Interviewer: The target is xanthine dehydrogenase from Acidimicrobiales, possibly a single domain of it.

Target sequence: MGSLDLIRQALDTVSAGGKAAIATVVRTDRSVPRRIGAAMLIRDDGSRSGTVGGGEMESRVVDVAVEAMADGQPRLLTYRLVDPSTGDPGVCGGEMDVYVEPYMNTASLLIIGAGHVGRAVCELAQWTGWDVHLWDDRSEQLEELDDVINTYDGELSEVLADIPLDARSAIVMVTRNVPLDVELIPVVVKQPAAYIGLMGSARRWSTTKKLLIDAGCSEDELSRISTPIGLEIGAETPEQIAISIMAEVVRAISTR

Starting minibinder: DELVVQELTRDQWRRPRRAKRALLAAVRADDRGDGRRARRLFREHREILAEIVDEQVRRRRAR

This is the structural model for those sequences.
Amino acid sequence: MGSLDLIRQALDTVSAGGKAAIATVVRTDRSVPRRIGAAMLIRDDGSRSGTVGGGEMESRVVDVAVEAMADGQPRLLTYRLVDPSTGDPGVCGGEMDVYVEPYMNTASLLIIGAGHVGRAVCELAQWTGWDVHLWDDRSEQLEELDDVINTYDGELSEVLADIPLDARSAIVMVTRNVPLDVELIPVVVKQPAAYIGLMGSARRWSTTKKLLIDAGCSEDELSRISTPIGLEIGAETPEQIAISIMAEVVRAISTR
Amino acid sequence: DELVVQELTRDQWRRPRRAKRALLAAVRADDRGDGRRARRLFREHREILAEIVDEQVRRRRAR
């Protein structure tokens, strides 16, 4: 399908550090230049692929796409064509709706553990502009969450294929189950990320680290883990702890 | 010719976010060779776009 090709081109642009938008005709009425499903790619360098109808309408769609790429928010446009055959400005010749969806390289944050702290981190990360992914081994812990939060409850090693981690990403482990941490850390330390943090005391980490070394993890891999997680600011509530965690994440990304 | 730009209100953010998530997941599934999952996710994306349009039509009629 040609639409997947345009989406891949948009993602290629984003991977190279750019921005893109896809404009798609999603509704038509009466006589219009293109059918529902016609699509156009607009890149931040001004290049374009595909079409939604040409002419002045396309120029206006491009202007809206530039705005959408700047703020990351989609747009729905209604374009009404005046019917010149009547000479009456109140007569519409045709109408079409165009949906504009921006694509940009939003950094991903993976949260492991959907307890009170994990949920608080999720909210703060959403507010601060992260692409938020939340994993818990128990599916019931992921219920009653906002549908816009990406949630996962399968085997972490398997679901990681669906999570877009890269060198700008952060991973926050806020489980308090040592056996689970020992199971998960070998997978987590192999992932691309600028930050990996683990909740728990320094004494607990000393115990967990020994178990992981005995199980074959290298010291170099385990040195990637920031633990105890978060800046030492006297945080007590889940929300304050989330502030301490996200502050540490931001500092780690900014100093790279 | 006349262009009206309709920005989605805050209560309308859920569907656009779901649509983008589904489409990105479809592309990732296709890149892995999982064509059945890719087609299902792409269909989900198209269904969500239809819901967005239907909501905007309802809002225009209410105004």

Designer: All structures and binding effects here are computed, so experiments might show something different.

Interviewer: The first design is D1G+R21E+D30N. Binder Asp1 hydrogen-bonds to the target's Tyr79 and Val82, Arg21 meets its Asn150, and Asp30 pairs with its Arg8. What happens?

Designer: This is predicted to impair binding, so the start remains the incumbent. The model cannot place the binder reliably, leaving no contacts to explain why.

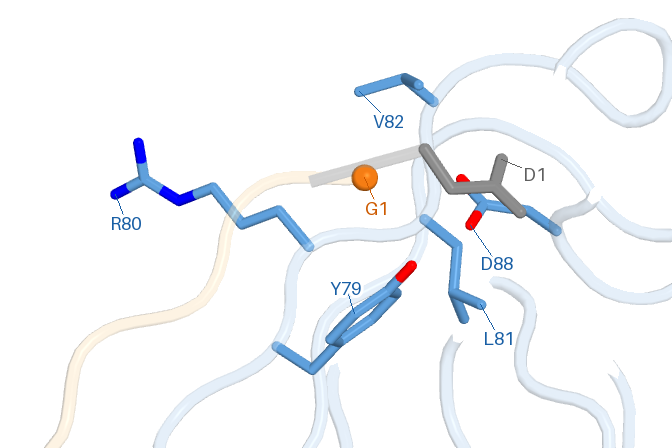
D1G beside target Tyr79, Leu81 and Val82, with the old side chain gray, the new one orange and the target blue. The close-ups each come from a single predicted structure, whose polar contacts are dashed; the text goes by what most predictions agree on, which may be fewer bonds.

Interviewer: What about R14Y+R17G+F42M? The binder's arginines lie against target Asp147 and Val148, and its Phe42 against target Ser3 and Leu4.

Designer: Predicted binding is about the same, and the incumbent stays. The binder shifts: Tyr14 finds target Trp127, Gly17 loses contact, and Met42 keeps target Leu4. New salt bridges elsewhere may offset the losses.

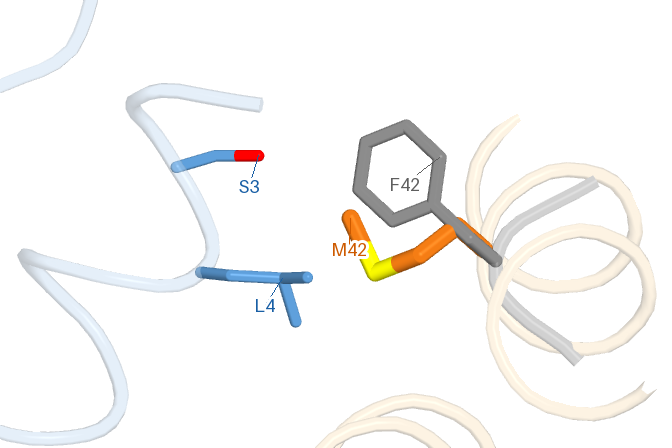
F42M near target Ser3 and Leu4, with the old binder overlaid on the new pose.

Interviewer: Next is E2D+R46W. Binder Glu2 pairs backbones with target Arg80, while Arg46, on the binder's second helix, has no stable partner.

Designer: Binding is predicted to improve greatly, making this the incumbent. Asp2 keeps the backbone bond, and Trp46 settles against the target's Thr24, Val26 and Ile36. Covering that largely nonpolar patch with a broad ring is the likeliest explanation, though neither mutation is tested alone.

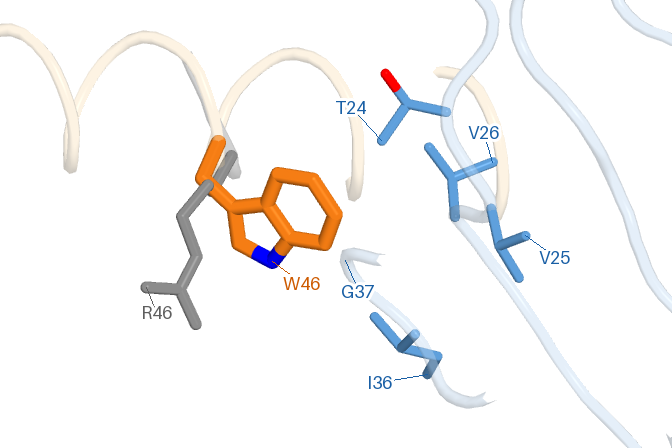
R46W with target Thr24, Val26 and Ile36.

Interviewer: Then Q6W+R32H+Q56I. Binder Gln6 hydrogen-bonds to target Leu76 and Thr78, Gln56 also touches that leucine, and Arg32 grazes target Ala161.

Designer: The combination is predicted to impair binding severely and is dropped. Trp6 and Ile56 keep the old contacts, while His32 has none that last. Such modest changes do not explain so large a loss.

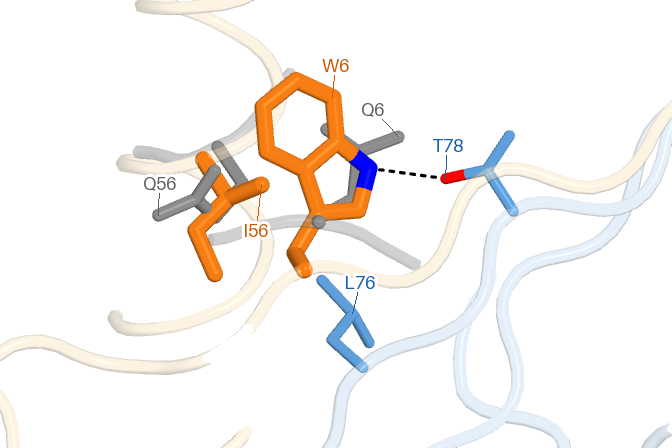
Q6W and Q56I around target Leu76 and Thr78.

Interviewer: And A26F+R60G? Binder Ala26 brushes target Leu4. Arg60 bonds to the target's Thr78 and Asp97, but sits near its positive Arg27 and Arg80.

Designer: It is predicted to impair binding, so the incumbent holds. Phe26 rests on target Leu4, but binder Asp30 and Phe42 lose that contact, and Gly60 reaches nothing. Either crowding by the ring or loss of the arginine's salt bridge could be responsible.

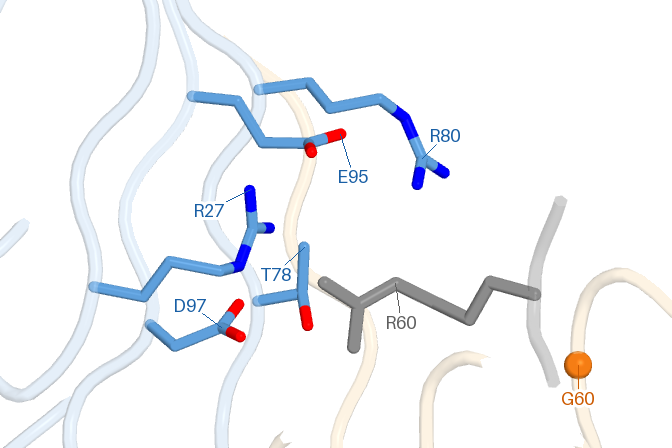
R60G with target Arg27, Thr78, Arg80 and Asp97.

Interviewer: R17Y+V27D alters the binder's first helix, where Arg17 touches target Val148 and Val27 touches target Ile7.

Designer: This pair is predicted to impair binding sharply and is discarded. No dependable binding arrangement emerges. I suspect Asp27, since burying a charge against a hydrophobic helix face is costly, but the tyrosine may contribute.

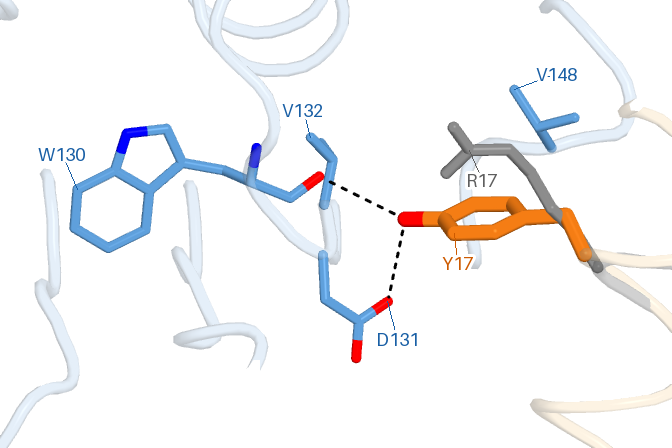
R17Y near target Trp130, Asp131 and Val148.

Interviewer: How does W13L+E51D+Q56N fare? Binder Trp13 covers target Gln73 and Pro74, Glu51 has no regular partner, and Gln56 meets target Leu76.

Designer: Predicted binding hardly moves, and nothing is adopted. Leu13 still touches the proline, Asn56 the leucine, and Asp51 stays free. Smaller side chains seem adequate here.

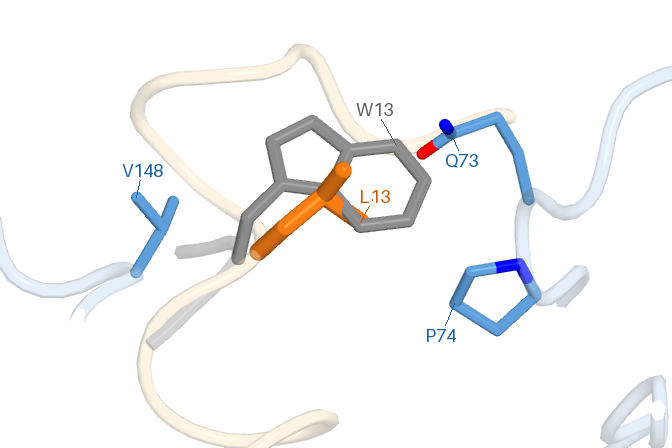
W13L beside target Gln73 and Pro74.

Interviewer: Consider L24Y+F42L. Binder Leu24 sits against target Leu11, and Phe42 against target Leu4.

Designer: Together they are predicted to impair binding, and the incumbent stands. Leu42 keeps its contact, while Tyr24 adds target Tyr103 and Pro164. Binder Lys20 loses its salt bridge to target Glu101. The bulkier ring may disturb the fit, though the smaller Leu42 could also matter.

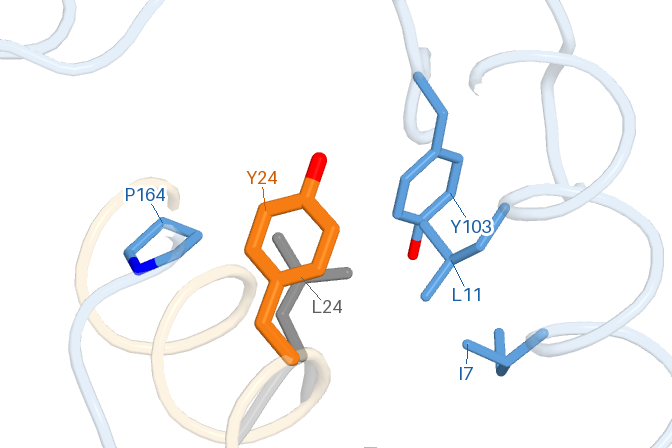
L24Y among target Ile7, Leu11, Tyr103 and Pro164.

Interviewer: Now D1N+D2S+R21I. The binder's aspartates run along the target from Tyr79 to Val82, and its Arg21 lies on target Asn150.

Designer: These too are predicted to impair binding and are set aside. Asn1 and Ser2 preserve the contacts, but Ile21 moves to target Val148, which binder Arg17 leaves. Both designs replacing Arg21 fare worse, hinting that its long, positive side chain matters, although both also remove acidic residues.

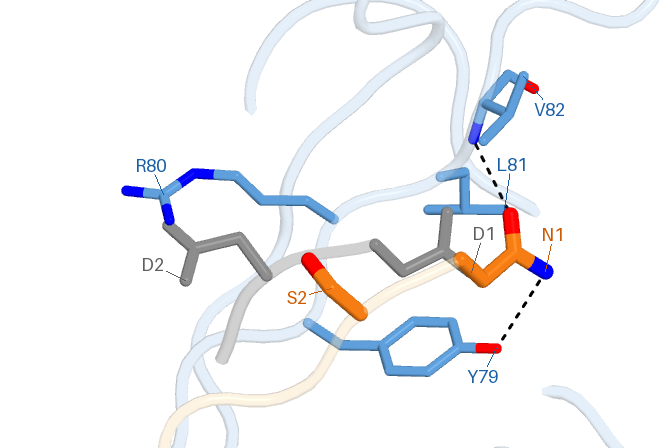
D1N and D2S along target Tyr79, Arg80, Leu81 and Val82.

Interviewer: What of V4A+L49I? Binder Val4 pairs backbones with target Thr78, and Leu49 touches target Tyr99.

Designer: Binding is predicted to be essentially unchanged, so the incumbent stays. Both contacts survive, as expected for strand pairing that uses backbone atoms. Binder Lys20 again loses its salt bridge, so that loss alone probably does not explain the earlier declines.

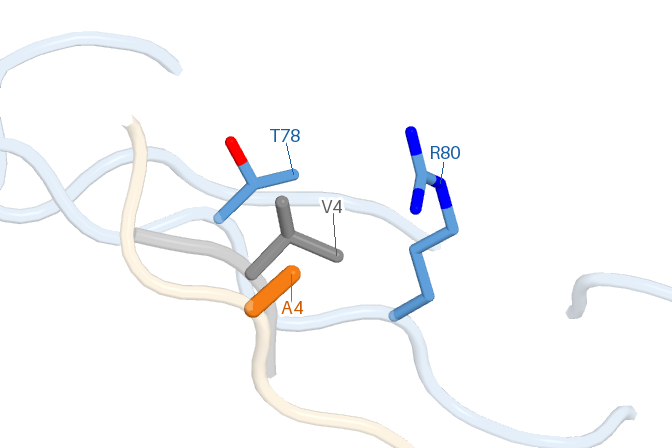
V4A near target Thr78 and Arg80.

Interviewer: Take D1E+K20R+R37F. Binder Asp1 bonds to target Tyr79 and Val82, Lys20 to target Glu101 and Pro102, and Arg37 to target Asp162.

Designer: The prediction is level with the incumbent, which remains. The binder shifts, with Glu1 touching only target Val82. Arg20 maintains the lysine's bonds and Phe37 has no lasting contact, suggesting that the Arg37 salt bridge is dispensable.

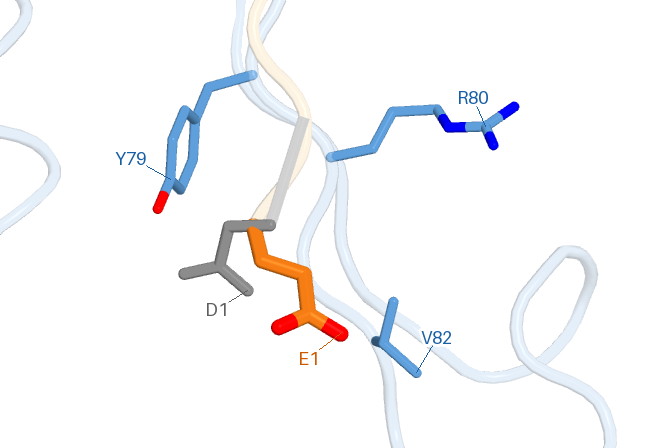
D1E near target Tyr79, Arg80 and Val82, with the old binder overlaid on the new pose.

Interviewer: Next comes V4E+P16L+A25L. Binder Val4 pairs with target Thr78, Pro16 touches target Pro74, and Ala25 meets target Asp162.

Designer: This set is predicted to improve binding and becomes the incumbent. Glu4 keeps the backbone bond and, like binder Asp2, now forms a salt bridge with target Arg80. Leu16 reaches target Tyr99, while Leu25 stays against target Asp162. Charge pairing, added hydrophobic contact and a helix freed of proline could each help.

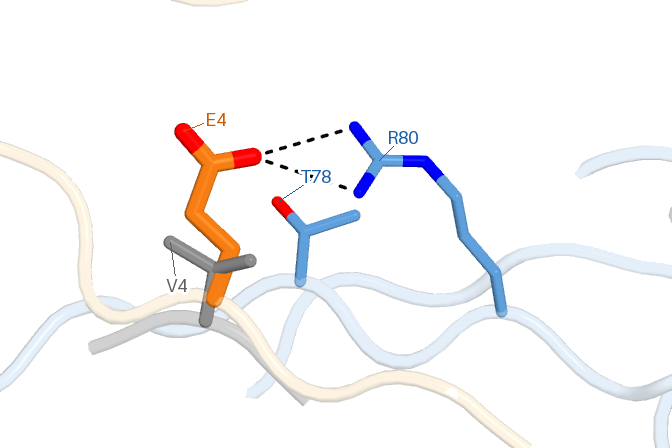
V4E with target Thr78 and Arg80.

Interviewer: And D1V+L3E? Binder Asp1 bonds to target Tyr79 but lies near the negative target Glu56. Leu3 nestles among the target's Arg60, Val64, Leu77 and Tyr79.

Designer: No real change in binding is predicted, and neither mutation is kept. Val1 spreads over the target's Glu56, Met57, Arg60, Tyr79 and Leu81. Glu3 hydrogen-bonds to that tyrosine but loses target Arg60 and Val64. The gains and losses may cancel.

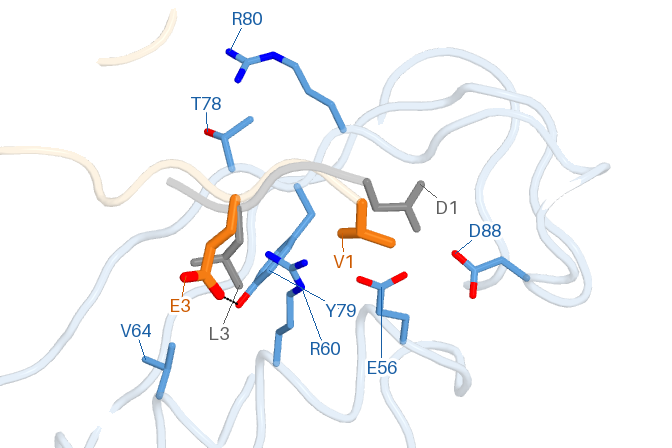
D1V and L3E among target Glu56, Arg60, Val64 and Tyr79.

Interviewer: Then D1G+L23D+A38S. Binder Asp1 has those same neighbors, Leu23 touches target Ile7, and Ala38 has no consistent contact.

Designer: Predicted binding stays comparable, so the incumbent continues. Gly1 bonds through its backbone to target Tyr79 and Asp88, and Ser38 skims target Leu4. Asp23 still touches target Ile7 and hydrogen-bonds to the target's Met1 backbone, which may be why a charge is tolerated there.

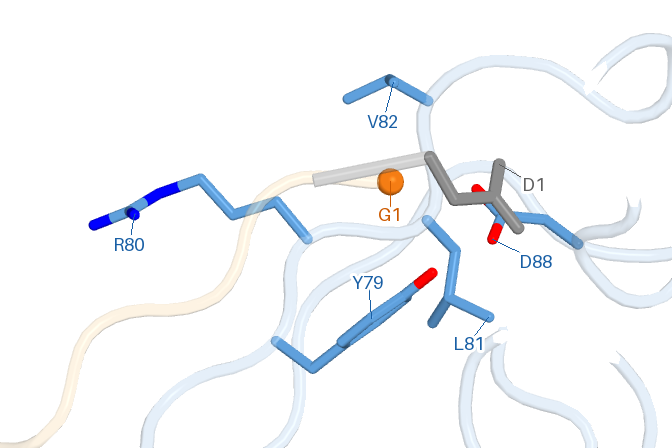
D1G near target Tyr79, Val82 and Asp88.

Interviewer: What about E4S+Q6W? Binder Glu4 bonds to target Thr78 and Arg80, and Gln6 to target Leu76 and Thr78.

Designer: It is predicted to bind about as well as the incumbent, without displacing it. The backbone bonds persist, Ser4 hydrogen-bonds to target Arg80, and Trp6 leans on target Leu77. Since tryptophan is tolerated here, the earlier large loss more likely involves His32, Ile56 or the combination.

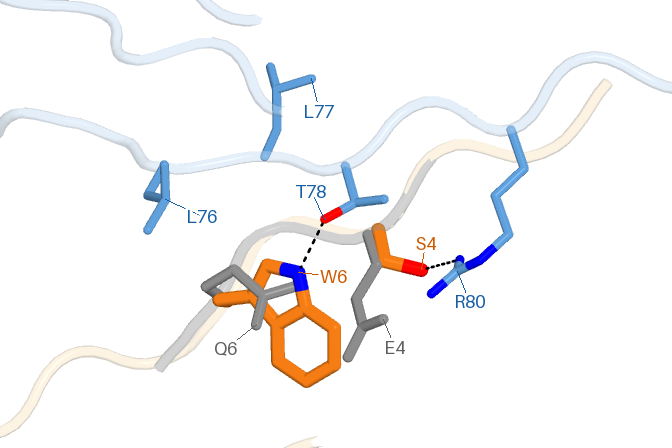
Q6W and E4S along target Leu76, Leu77, Thr78 and Arg80.

Interviewer: Now A26G+H45Y. Binder Ala26 touches target Leu4, while His45 has no settled partner.

Designer: The predicted effect on binding is neutral, leaving the incumbent in place. Gly26 loses its contact, and Tyr45 only brushes target Tyr99 and Glu101. Binder Val27 also leaves target Ile7, so that particular contact appears nonessential.

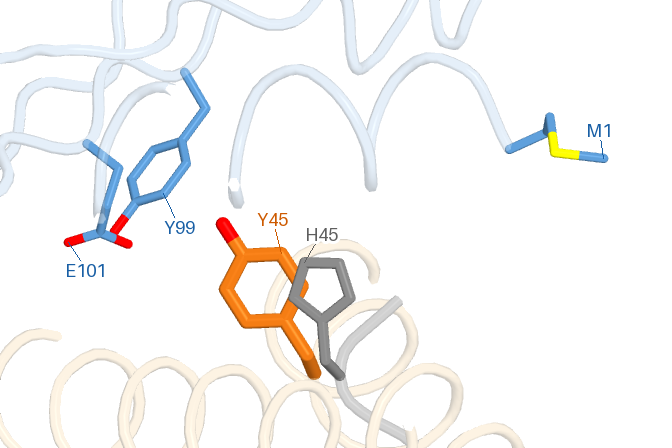
H45Y near target Met1, Tyr99 and Glu101.

Interviewer: How about E4V+Q56N? Binder Glu4 has its backbone bond and salt bridge, and Gln56 rests against target Leu76.

Designer: Again, binding is predicted to hold steady, and the incumbent stays. Val4 retains only the backbone bond, and Asn56 just reaches the leucine. Reversing V4E at no evident cost suggests that Leu16, Leu25 or both account for more of the earlier gain.

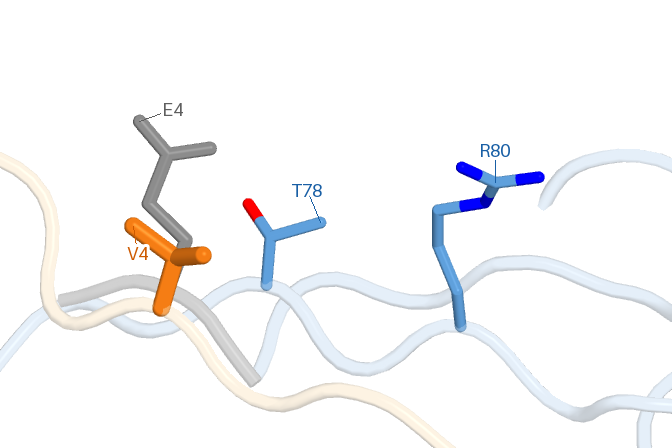
E4V beside target Thr78 and Arg80.

Interviewer: And D1G+D2E? Binder Asp1 bonds to target Tyr79 and Val82, while Asp2 holds target Arg80 by backbone and salt bridge.

Designer: Predicted binding is much the same, so neither is adopted. Gly1 bonds to the tyrosine through its backbone, and Glu2 keeps the strand pairing without the salt bridge. Restoring glutamate costs little here, which supports Trp46 as the source of the large improvement.

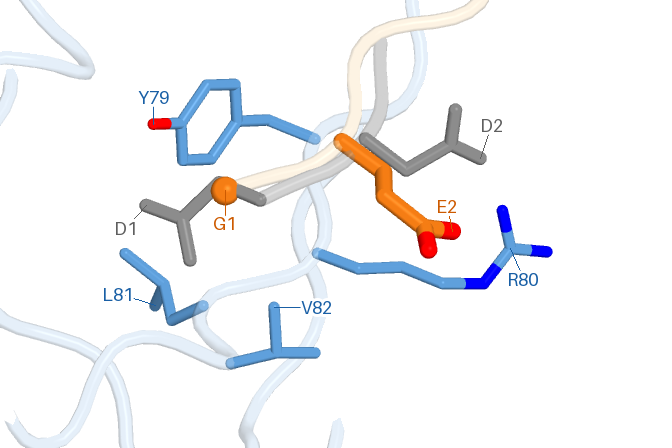
D1G and D2E along target Tyr79, Arg80, Leu81 and Val82.

Interviewer: Which design is best overall?

Designer: The one carrying E2D+R46W and V4E+P16L+A25L. It is predicted to improve binding greatly over the start, with a confidently modelled interface.

Final sequence: DDLEVQELTRDQWRRLRRAKRALLLAVRADDRGDGRRARRLFREHWEILAEIVDEQVRRRRAR

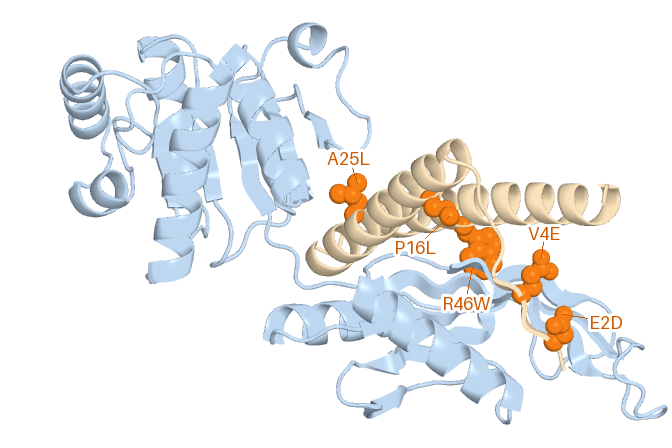
The final complex, with the target pale blue, the binder pale orange, and side chains that differ from the start as orange spheres.

Interviewer: What does this target want from a binder?

Designer: The predictions favor a short binder strand pairing with the target from Leu76 to Arg80, and two helices supplying hydrophobic contact. The best-supported feature is tryptophan at binder position 46, over target Thr24, Val26 and Ile36. Leucines at binder positions 16 and 25 are favored together. The strand accepts varied side chains while its backbone bonds persist, and its salt bridges to target Arg80 appear optional.

They also favor keeping the binder's Leu24 and Val27 against the target's first helix, a positive residue at position 20 near target Glu101, Asp30 opposite target Arg8, Arg21 by target Asn150, and Arg60 by target Asp97. Things to avoid include a charge at binder position 27, bulky rings at 24 or 26, and His32 combined with Ile56. These cautions remain inferences, because each comes from a design with several mutations.